# Shaping an antibody against 4-oxalocrotonate tautomerase

The target is 4-oxalocrotonate tautomerase, a small bacterial enzyme. The binder is an antibody Fv, made of a VH and a VL domain. Every structure and binding outcome here is computed, not measured.

Target sequence: MPIISVALGEGQTSTKQREELIRRLTSVAIDITKLPAQAFTVLINELPNDNIGVAGKTLAELRGSGAL

Starting design: VH: QVQLQQSGGGLVQPGGSMKIFCAASGFTLSETLLDWVRQSPEKGLEWVAEIFAKQYGGETYYAESVKGRFTITRDDSKSRMSLQMNSLRAEDTGIYYCSGLDEYGEYWGQGTTVTVSS VL: DIQLTQTPLSLPVSLGDQASISCRSSQSLLDSKGNNYLHWYLQKPGQSPKLLIYKASNLYSGVPDRFSGSGSGTDFTLKISSVEAEDLGVYFCSQVFDKPTFGGGTKLEIK

Backbone model:
């Protein structure tokens, strides 16, 4: 069972966009692998912003760095 | 003479579209966290959208009320950011401010009014 | 989303009075390093908001030292030791621990 996993931050996408991701990622994977649609599971993980960091800094740190 | 200068805005009908702009001078836009914040009598100050500095991935985040309808974009070569607003609603009416944050300070534009009305 | 509740909504003062404004958060704004991601802004009529205090207690560059911030976790206070005419306007707290939100504002006005 192929699994396609997508990790996103809360606030990056709408519900409609996540639905479209599921549909379009499945469609692309069917076209490439030639497996039937029911073979694919798509997992969308929306993470709270405090669980997201870039370059060793959390989003809170990046938003709150101030003039220091 | 660090400054954010806003342009665009005006009257638009419900369901319509509009693009507003924020031009930067005196600082490096690509190294700056950029936000749109709007203000209305009904809701006060409301964060709308943000784009992170390029060095931190340049990712975009949106308030729930505007996700899927609004798109924040940064053009570093023109030192300008924009907000594309589609499917506008009466509750999107307000004064839109851009703001920027870098290691040297926090900067705010002067505000531009967007009115969504029949 | 994190809700911020400011009290009072209106604060009438005489010039020279001490003023105190409260901001309460629906969840803690404190990280494991001891930073509180709560900011204070002043908006004067016809102007954009201006940062006064960042991370609960740090005075932003150019802000007079009659302004001070205190508190941690969920309860925060902005104090003005002696109100001047230029301090009149609407004060907002803001958090950036998560997706940014603002308090409803406190109008500082002359009695």
């Amino acid at each position: 069972m192929p699994i396609i996993s997508v990790a996103l931050g809360e606030g990056q996408t709408s519900t409609k966009q996540r639905e479209e991701l599921i549909r379009r990622l499945t469609s692309v994977a069917i076209d490439i692998t030639k497996l039937p649609a029911q073979a694919f599971t798509v997992l969308i993980n929306e993470l709270p912003n405090d669980n997201i960091g870039v370059a060793g800094k959390t989003l809170a740190e990046l938003r709150g760095s101030g003039a220091l | 003479q660090v400054q954010l200068q806003q342009s665009g805005g005006g009257l638009v009908q419900p369901g319509g579209s509009m693009k507003i702009f924020c031009a930067a001078s005196g600082f490096t836009l690509s190294e700056t966290l950029l936000d749109w914040v709007r203000q209305s009598p009904e809701k006060g100050l409301e964060w709308v959208a943000e784009i992170f500095a390029k060095q931190y991935g340049g990712e975009t985040y949106y308030a729930e009320s505007v996700k899927g309808r609004f798109t924040i974009t940064r053009d570093d070569s023109k030192s300008r950011m924009s907000l594309q607003m589609n499917s506008l609603r009466a509750e999107d009416t307000g004064i839109y401010y851009c703001s920027g944050l870098d290691e040297y300070g926090e900067y705010w534009g002067q505000g531009t009014t967007v009115t969504v009305s029949s | 989303d994190i809700q911020l509740t400011q009290t009072p909504l209106s604060l009438p003062v005489s010039l020279g009075d001490q003023a105190s404004i409260s901001c309460r958060s629906s969840q803690s704004l404190l990280d494991s390093k001891g930073n509180n991601y709560l900011h204070w802004y002043l908006q004067k009529p016809g102007q954009s908001p201006k940062l006064l205090i960042y991370k609960a207690s740090n005075l932003y560059s150019g802000v007079p030292d009659r302004f001070s911030g205190s508190g941690s976790g969920t309860d925060f206070t902005l104090k003005i030791s002696s109100v001047e005419a230029e301090d009149l306007g609407v004060y907002f707290c803001s958090q950036v621990f998560d997706k940014p939100t603002f308090g409803g504002g406190t109008k500082l006005e002359i009695k």

The site takes in a helix beginning around Leu59 and the tail running from Arg63 to Leu68, along with loops around Gly11 and Asn49. In the starting design, the target's Arg63 sits among several binder side chains and forms a salt bridge with VH Glu50.

Binder residues always carry VH or VL, and all others belong to the target. Numbering is sequential along each chain. Each round mutates the baseline, the best design so far.

## The helix and its flanking loops

VH Phe52, in CDR-H2, rests against the target's Leu59, Leu62 and Arg63. Does VH Phe52Tyr improve affinity? No, predicted affinity drops, and the variant has no reliable pose. Tyrosine adds only a hydroxyl, which may be unwelcome beside the greasy leucines.

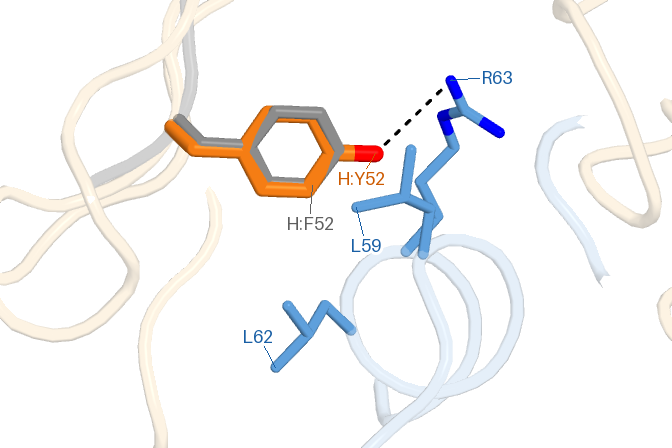
VH Phe52Tyr, with the old side chain in gray, the new one in orange, and target Leu59, Leu62 and Arg63 in blue. The close-ups each come from a single predicted structure, whose polar contacts are dashed; a bond that most other predictions lack is treated as absent in the text.

VL Lys55, in CDR-L2, only grazes Gly64 and Ser65. Does VL Lys55Gln improve binding, or is it a liability? Neither: it is predicted to be neutral, so lysine stays. Glutamine makes a hydrogen bond to the Gly64 backbone, which perhaps just replaces one to water.

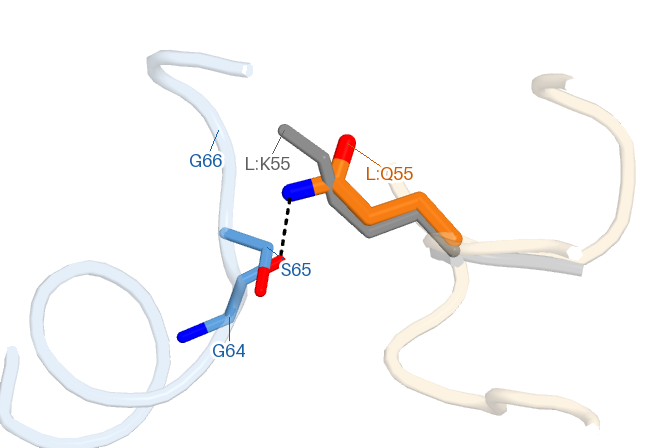
VL Lys55Gln beside target Gly64, Ser65 and Gly66.

VL Lys99, in CDR-L3, brushes Glu10, Gly11, Asn49 and Arg63. Is the VL Lys99Leu variant a stronger or weaker binder than the baseline? Far stronger, by prediction, and it becomes the new baseline. Leucine settles against Glu10, Gly11 and Asn49, while VH Tyr61 loses its contact with Asn49. A compact, uncharged side chain is probably easier to bury against these loops than a flexible lysine, even with a glutamate nearby.

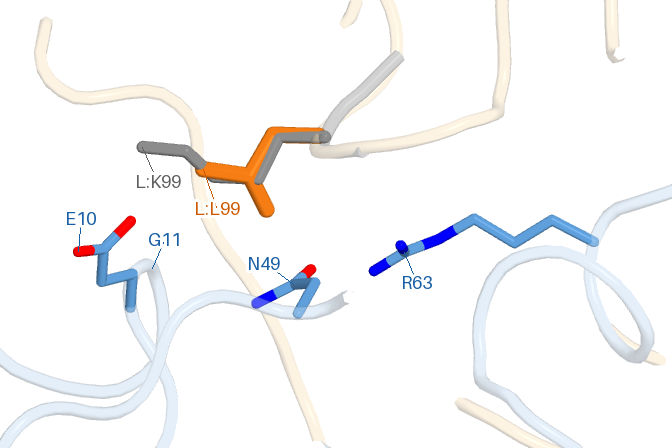
VL Lys99Leu with target Glu10, Gly11, Asn49 and Arg63.

## Around Arg63 and Gly64

VH Asp102, in CDR-H3, has no consistent target contact. In CDR-L3, VL Val96 leans on Arg63, and VL Asp98 lies near the similarly charged Glu10. If we introduce VH Asp102Asn, VL Val96Glu and VL Asp98Leu together, does binding go down? Yes, predicted binding falls sharply, and no dependable pose emerges. The contacts do not reveal which mutation is responsible.

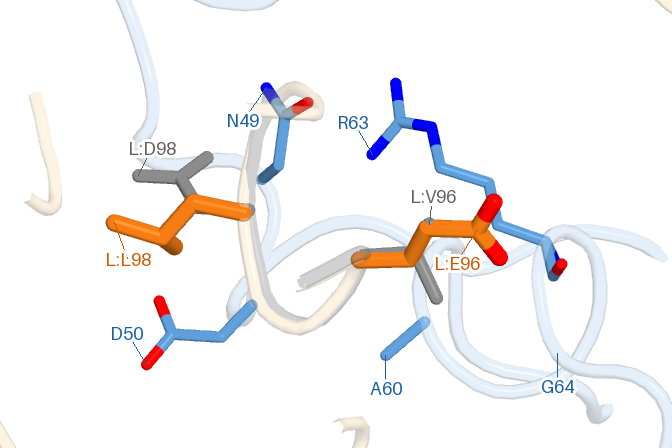
VL Asp98Leu and VL Val96Glu laid onto the earlier pose, with target Asn49, Asp50, Ala60, Arg63 and Gly64.

VH Glu50, in CDR-H2, lies against Arg63 and pairs with its charge. Does VH Glu50Ile make the binder less sticky? Yes, much less sticky in the prediction, with no trustworthy placement on the target. Isoleucine cannot form a salt bridge, so it likely leaves the enclosed arginine without its countercharge.

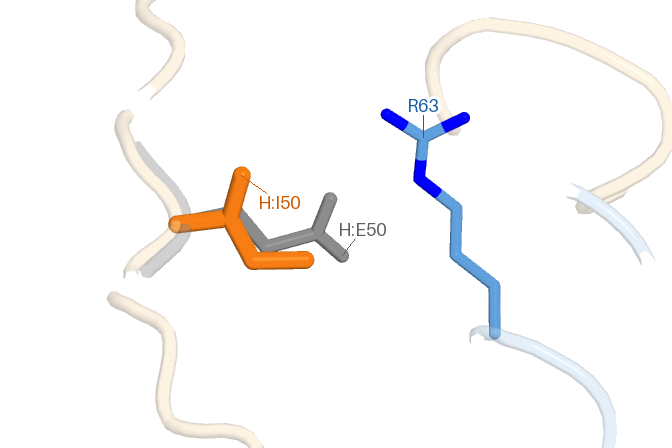
VH Glu50Ile laid onto the earlier pose, with target Arg63.

In the current baseline, VL Lys55 just skims Ser65. Does VL Lys55Ser raise affinity? No, computed affinity is steady, and the baseline stands. Serine makes only glancing contact with Gly64, suggesting that this position contributes little in this pose.

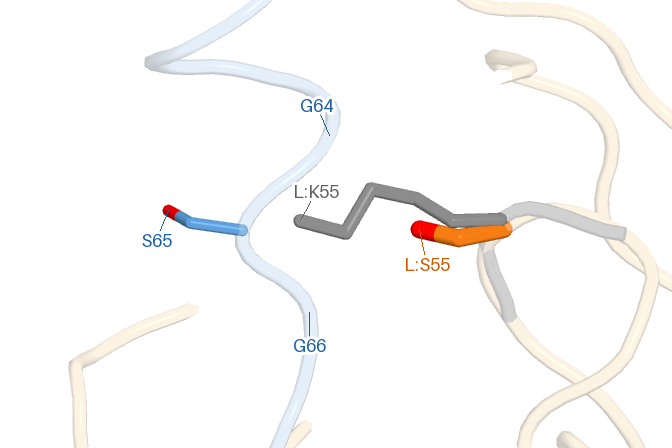
VL Lys55Ser near target Gly64, Ser65 and Gly66.

## CDR-H2 and the Val54 surface

VH Glu59 forms a hydrogen bond with Gln12. Is VH Glu59Tyr a help or a liability? Neither: modelled binding is about the same, and glutamate stays. Tyrosine gives up the hydrogen bond and lies against Val54, plausibly an even trade of polar contact for nonpolar.

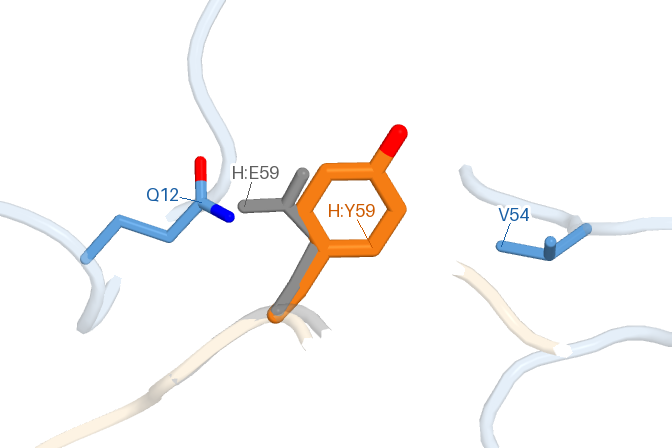
VH Glu59Tyr with target Gln12 and Val54.

VH Phe52 covers Leu59, Leu62 and Arg63, VH Gly57 grazes Val54, and VH Glu103, in CDR-H3, brushes Ala67 and Leu68. Is a variant with VH Phe52Arg, VH Gly57Asp and VH Glu103Asp stronger or weaker than the baseline? It is predicted to be far weaker, and its pose is uncertain. Putting a charge against the leucines is a reasonable suspect, though the other mutations may share the blame.

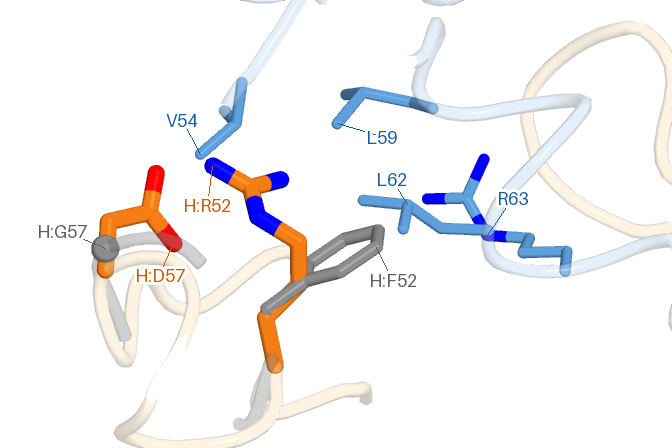
VH Phe52Arg and VH Gly57Asp with target Val54, Leu59, Leu62 and Arg63.

## The interface edges and CDR-L3

VL Tyr54, a framework residue, sits against Ser65 and Gly66. If we introduce VL Tyr54Leu, does binding go down? No, predicted binding holds steady, and the baseline is unchanged. Leucine meets Leu68 instead, as does VL Asn58, so the new contacts may offset the lost ones.

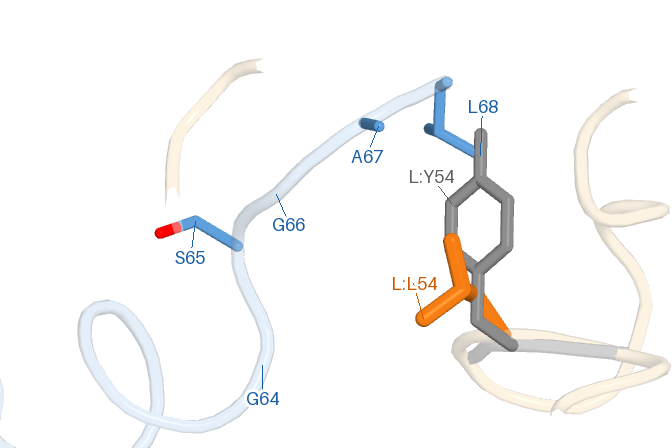
VL Tyr54Leu along the target's tail, from Gly64 to Leu68.

VH Tyr56, in CDR-H2, contacts Ala55, Lys57 and Leu62. VL Leu99 rests on Glu10, Gly11 and Asn49, and its neighbour VL Pro100 on Arg63. With VH Tyr56Val, VL Leu99Ile and VL Pro100Glu, does the binder become less sticky? Yes, it is expected to be far less sticky, and it finds no convincing pose. Replacing proline could loosen CDR-L3, but all three mutations alter packing residues, so none can be singled out.

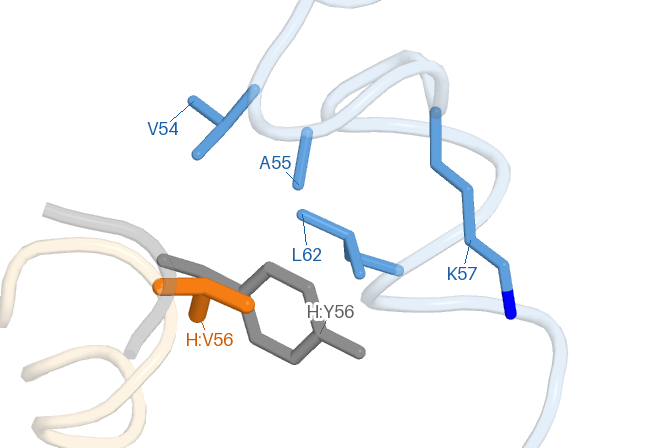
VH Tyr56Val with target Val54, Ala55, Lys57 and Leu62.

VH Tyr56 lies on Ala55, Lys57 and Leu62, VH Gly57 skims Val54, and VL Tyr54 meets Ser65 and Gly66. Do VH Tyr56Asp, VH Gly57Thr and VL Tyr54Gly together improve affinity? No, predicted affinity is level, and none is kept. The aspartate retains contact with Leu62, the threonine presses on Val54, and the glycine scarcely reaches Leu68. Both tyrosine rings appear dispensable, at least in this combination.

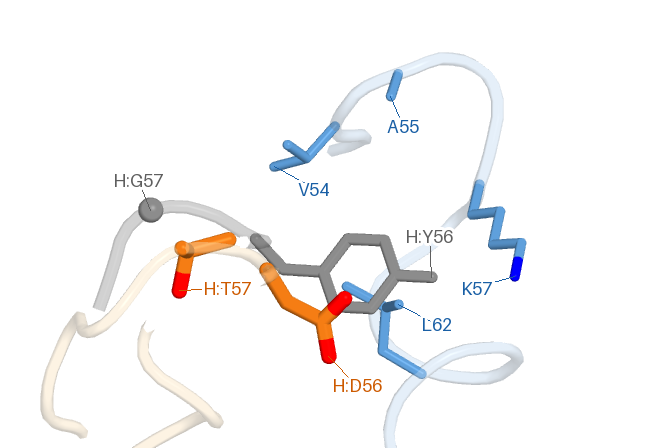
VH Tyr56Asp and VH Gly57Thr with target Val54, Ala55, Lys57 and Leu62.

VL Tyr54 borders Ser65 and Gly66, VL Leu99 meets the Gly11 and Asn49 loops, and VL Pro100 flanks Arg63. Does combining VL Tyr54Asn, VL Leu99His and VL Pro100Glu improve binding, or is it a liability? It is a large predicted liability, with no credible pose. VL position 54 has tolerated other replacements, so suspicion falls on the CDR-L3 mutations, though neither is tested alone.

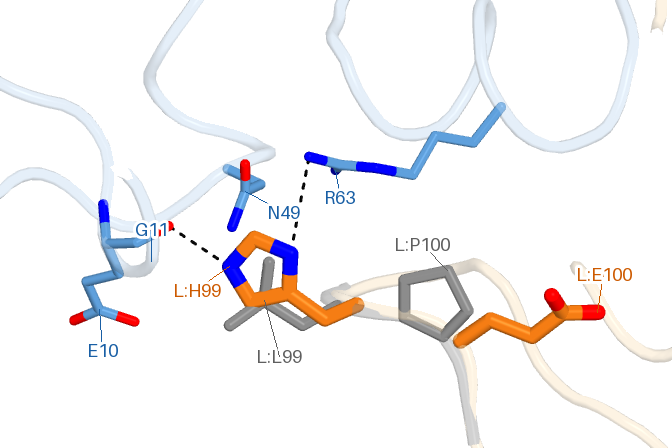
VL Leu99His and VL Pro100Glu with target Glu10, Gly11, Asn49 and Arg63.

The baseline still has VH Tyr56 on Ala55, Lys57 and Leu62, VL Tyr54 on the tail, and VL Leu99 on the loops. Do VH Tyr56Phe, VL Tyr54Phe and VL Leu99Ser make a stronger or weaker binder? A much weaker one, as computed, which cannot be placed with confidence. Both aromatic rings survive, so the likeliest cause is that a small, polar serine cannot reproduce leucine's packing. The lost hydroxyls may also matter.

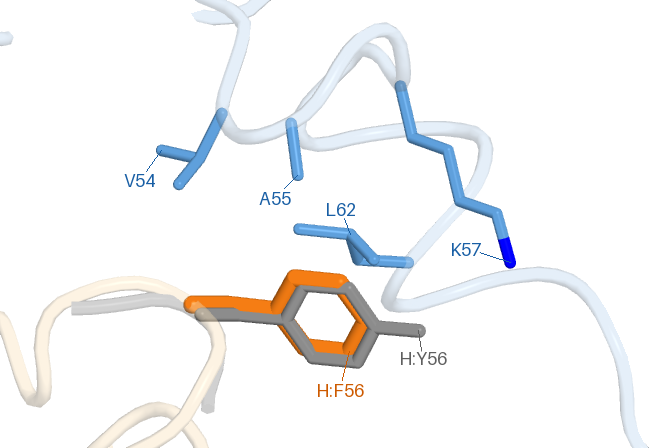
VH Tyr56Phe with target Val54, Ala55, Lys57 and Leu62.

VL Asp98 holds its negative charge close to Glu10. If we introduce VL Asp98Thr, does binding drop? No, it holds steady in the prediction, and aspartate stays. The new residue makes a backbone hydrogen bond with Arg63, but VL Asp1 now lies near Glu10. One repulsion may simply replace another.

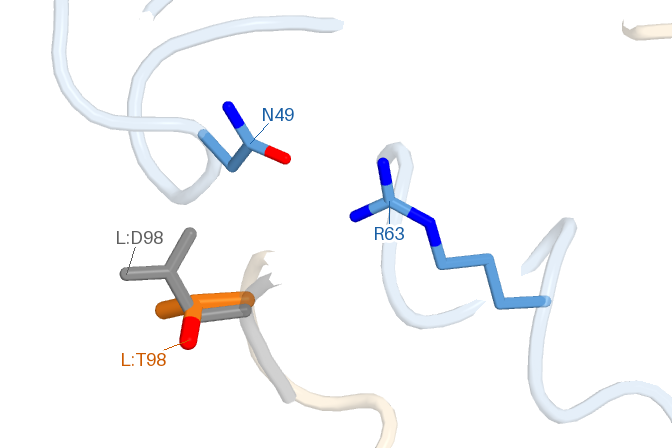
VL Asp98Thr with target Asn49 and Arg63.

VH Tyr104, in CDR-H3, lightly touches Leu68, VL Asp98 is near Glu10, and VL Leu99 fits against Glu10, Gly11 and Asn49. Do VH Tyr104His, VL Asp98Ser and VL Leu99Lys make the binder less sticky? Yes, predicted stickiness falls steeply. Histidine forms a backbone-to-backbone hydrogen bond with Gly66, and serine gains a backbone hydrogen bond with Arg63, but lysine packs only against Glu10. Undoing the earlier leucine gain probably outweighs the new bonds.

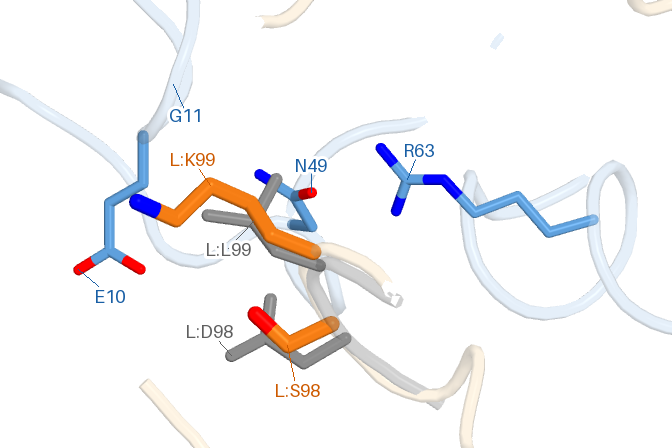
VL Leu99Lys and VL Asp98Ser with target Glu10, Gly11, Asn49 and Arg63.

## From the helix into the tail

VH Leu33, in CDR-H1, and VL Val96 both press on Arg63, while VL Asp98 sits near Glu10. Do VH Leu33Gly, VL Val96Glu and VL Asp98Leu improve affinity? Yes, predicted affinity improves, and all three enter the baseline.

VH Gly33 makes no lasting target contact. VL Glu96 lies along Arg63 and Gly64 and hydrogen-bonds to the Ser65 backbone. VL Leu98 takes over the Asp50 contact from VL Phe97 and forms a backbone hydrogen bond with Arg63. Elsewhere, VH Leu101 gains Ala67 and Leu68, and VL Tyr37 gains Gly66.

The same VL pair fares badly alongside VH Asp102Asn, so context matters. Glycine may make room for the tail to settle differently, or VH Asp102 may be needed to support its loop. These rounds cannot separate the two explanations.

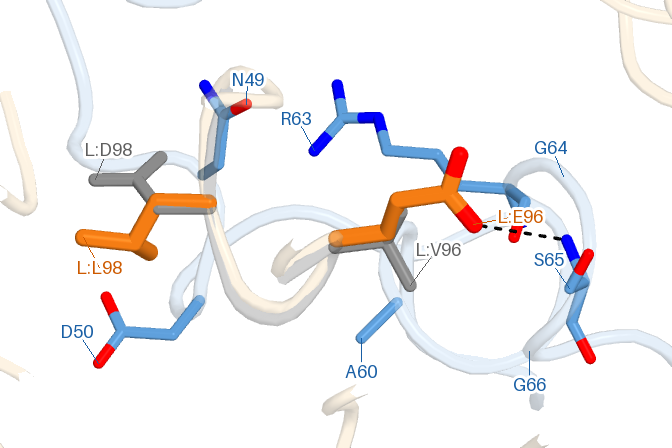
VL Val96Glu and VL Asp98Leu with target residues including Asp50, Arg63, Gly64 and Ser65.

VH Leu101, in CDR-H3, now nestles against Gly64, Ala67 and Leu68. Does VH Leu101Asn help binding, or is it a liability? The prediction makes it a severe liability, without a settled pose. Asparagine is close to leucine in size but polar, so it probably suits this nonpolar stretch poorly.

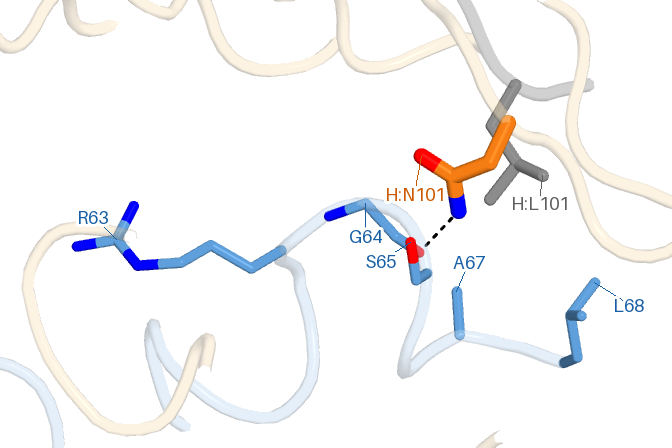
VH Leu101Asn with target Arg63, Gly64, Ser65, Ala67 and Leu68.

VH Phe52 still rests on Leu59, Leu62 and Arg63. Is the VH Phe52Asp variant stronger or weaker than the baseline? Far weaker, by prediction, and no reliable pose is found. Aspartate could in principle pair with Arg63, but losing the ring and placing a charge by the leucines likely costs much more.

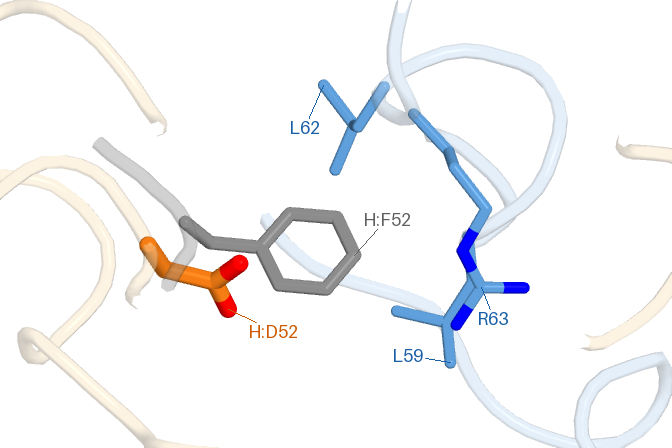
VH Phe52Asp laid onto the earlier pose, with target Leu59, Leu62 and Arg63.

## The whole interface

The best design carries VH Leu33Gly, VL Val96Glu, VL Asp98Leu and VL Lys99Leu. It is predicted to bind far better than the starting design, with moderate confidence in the modelled interface.

Final design: VH: QVQLQQSGGGLVQPGGSMKIFCAASGFTLSETGLDWVRQSPEKGLEWVAEIFAKQYGGETYYAESVKGRFTITRDDSKSRMSLQMNSLRAEDTGIYYCSGLDEYGEYWGQGTTVTVSS VL: DIQLTQTPLSLPVSLGDQASISCRSSQSLLDSKGNNYLHWYLQKPGQSPKLLIYKASNLYSGVPDRFSGSGSGTDFTLKISSVEAEDLGVYFCSQEFLLPTFGGGTKLEIK

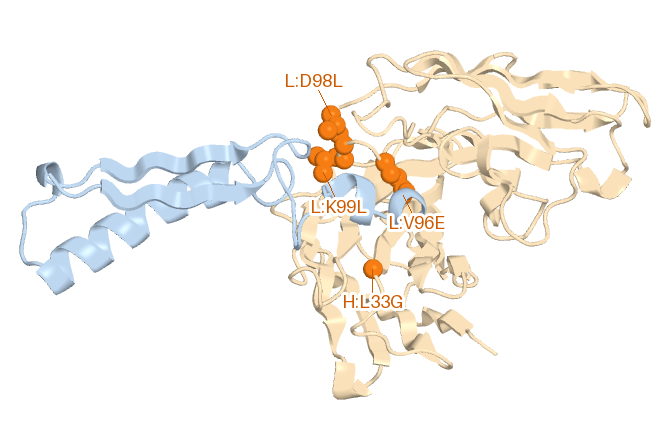
The final complex, with the target in pale blue, the binder in pale orange, and side chains that differ from the start as orange spheres.

The predictions favor a binder that meets Arg63 with a negative charge at VH Glu50 and covers the nearby surfaces with nonpolar side chains: VH Phe52 on Leu59 and Leu62, VL Leu99 on Gly11 and Asn49, and VH Leu101 on the tail. They also favor VH Gly33, VL Glu96 and VL Leu98 as a set. VL Pro100 looks worth keeping, although it is only ever replaced alongside other mutations. The framework residues VH Tyr61, VH Tyr62 and VH Lys67 hold the Gly11 loop, but their importance is untested.

VH positions 56, 57 and 59 and VL positions 54 and 55 accept some substitutions in the earlier baselines, with no predicted gain. The things to avoid are removing the Arg63 salt bridge and putting polar or charged groups at VH 52, VH 101 or VL 99. An extra hydrogen bond alone does little in these models, which favor a paired arginine and close nonpolar packing around it.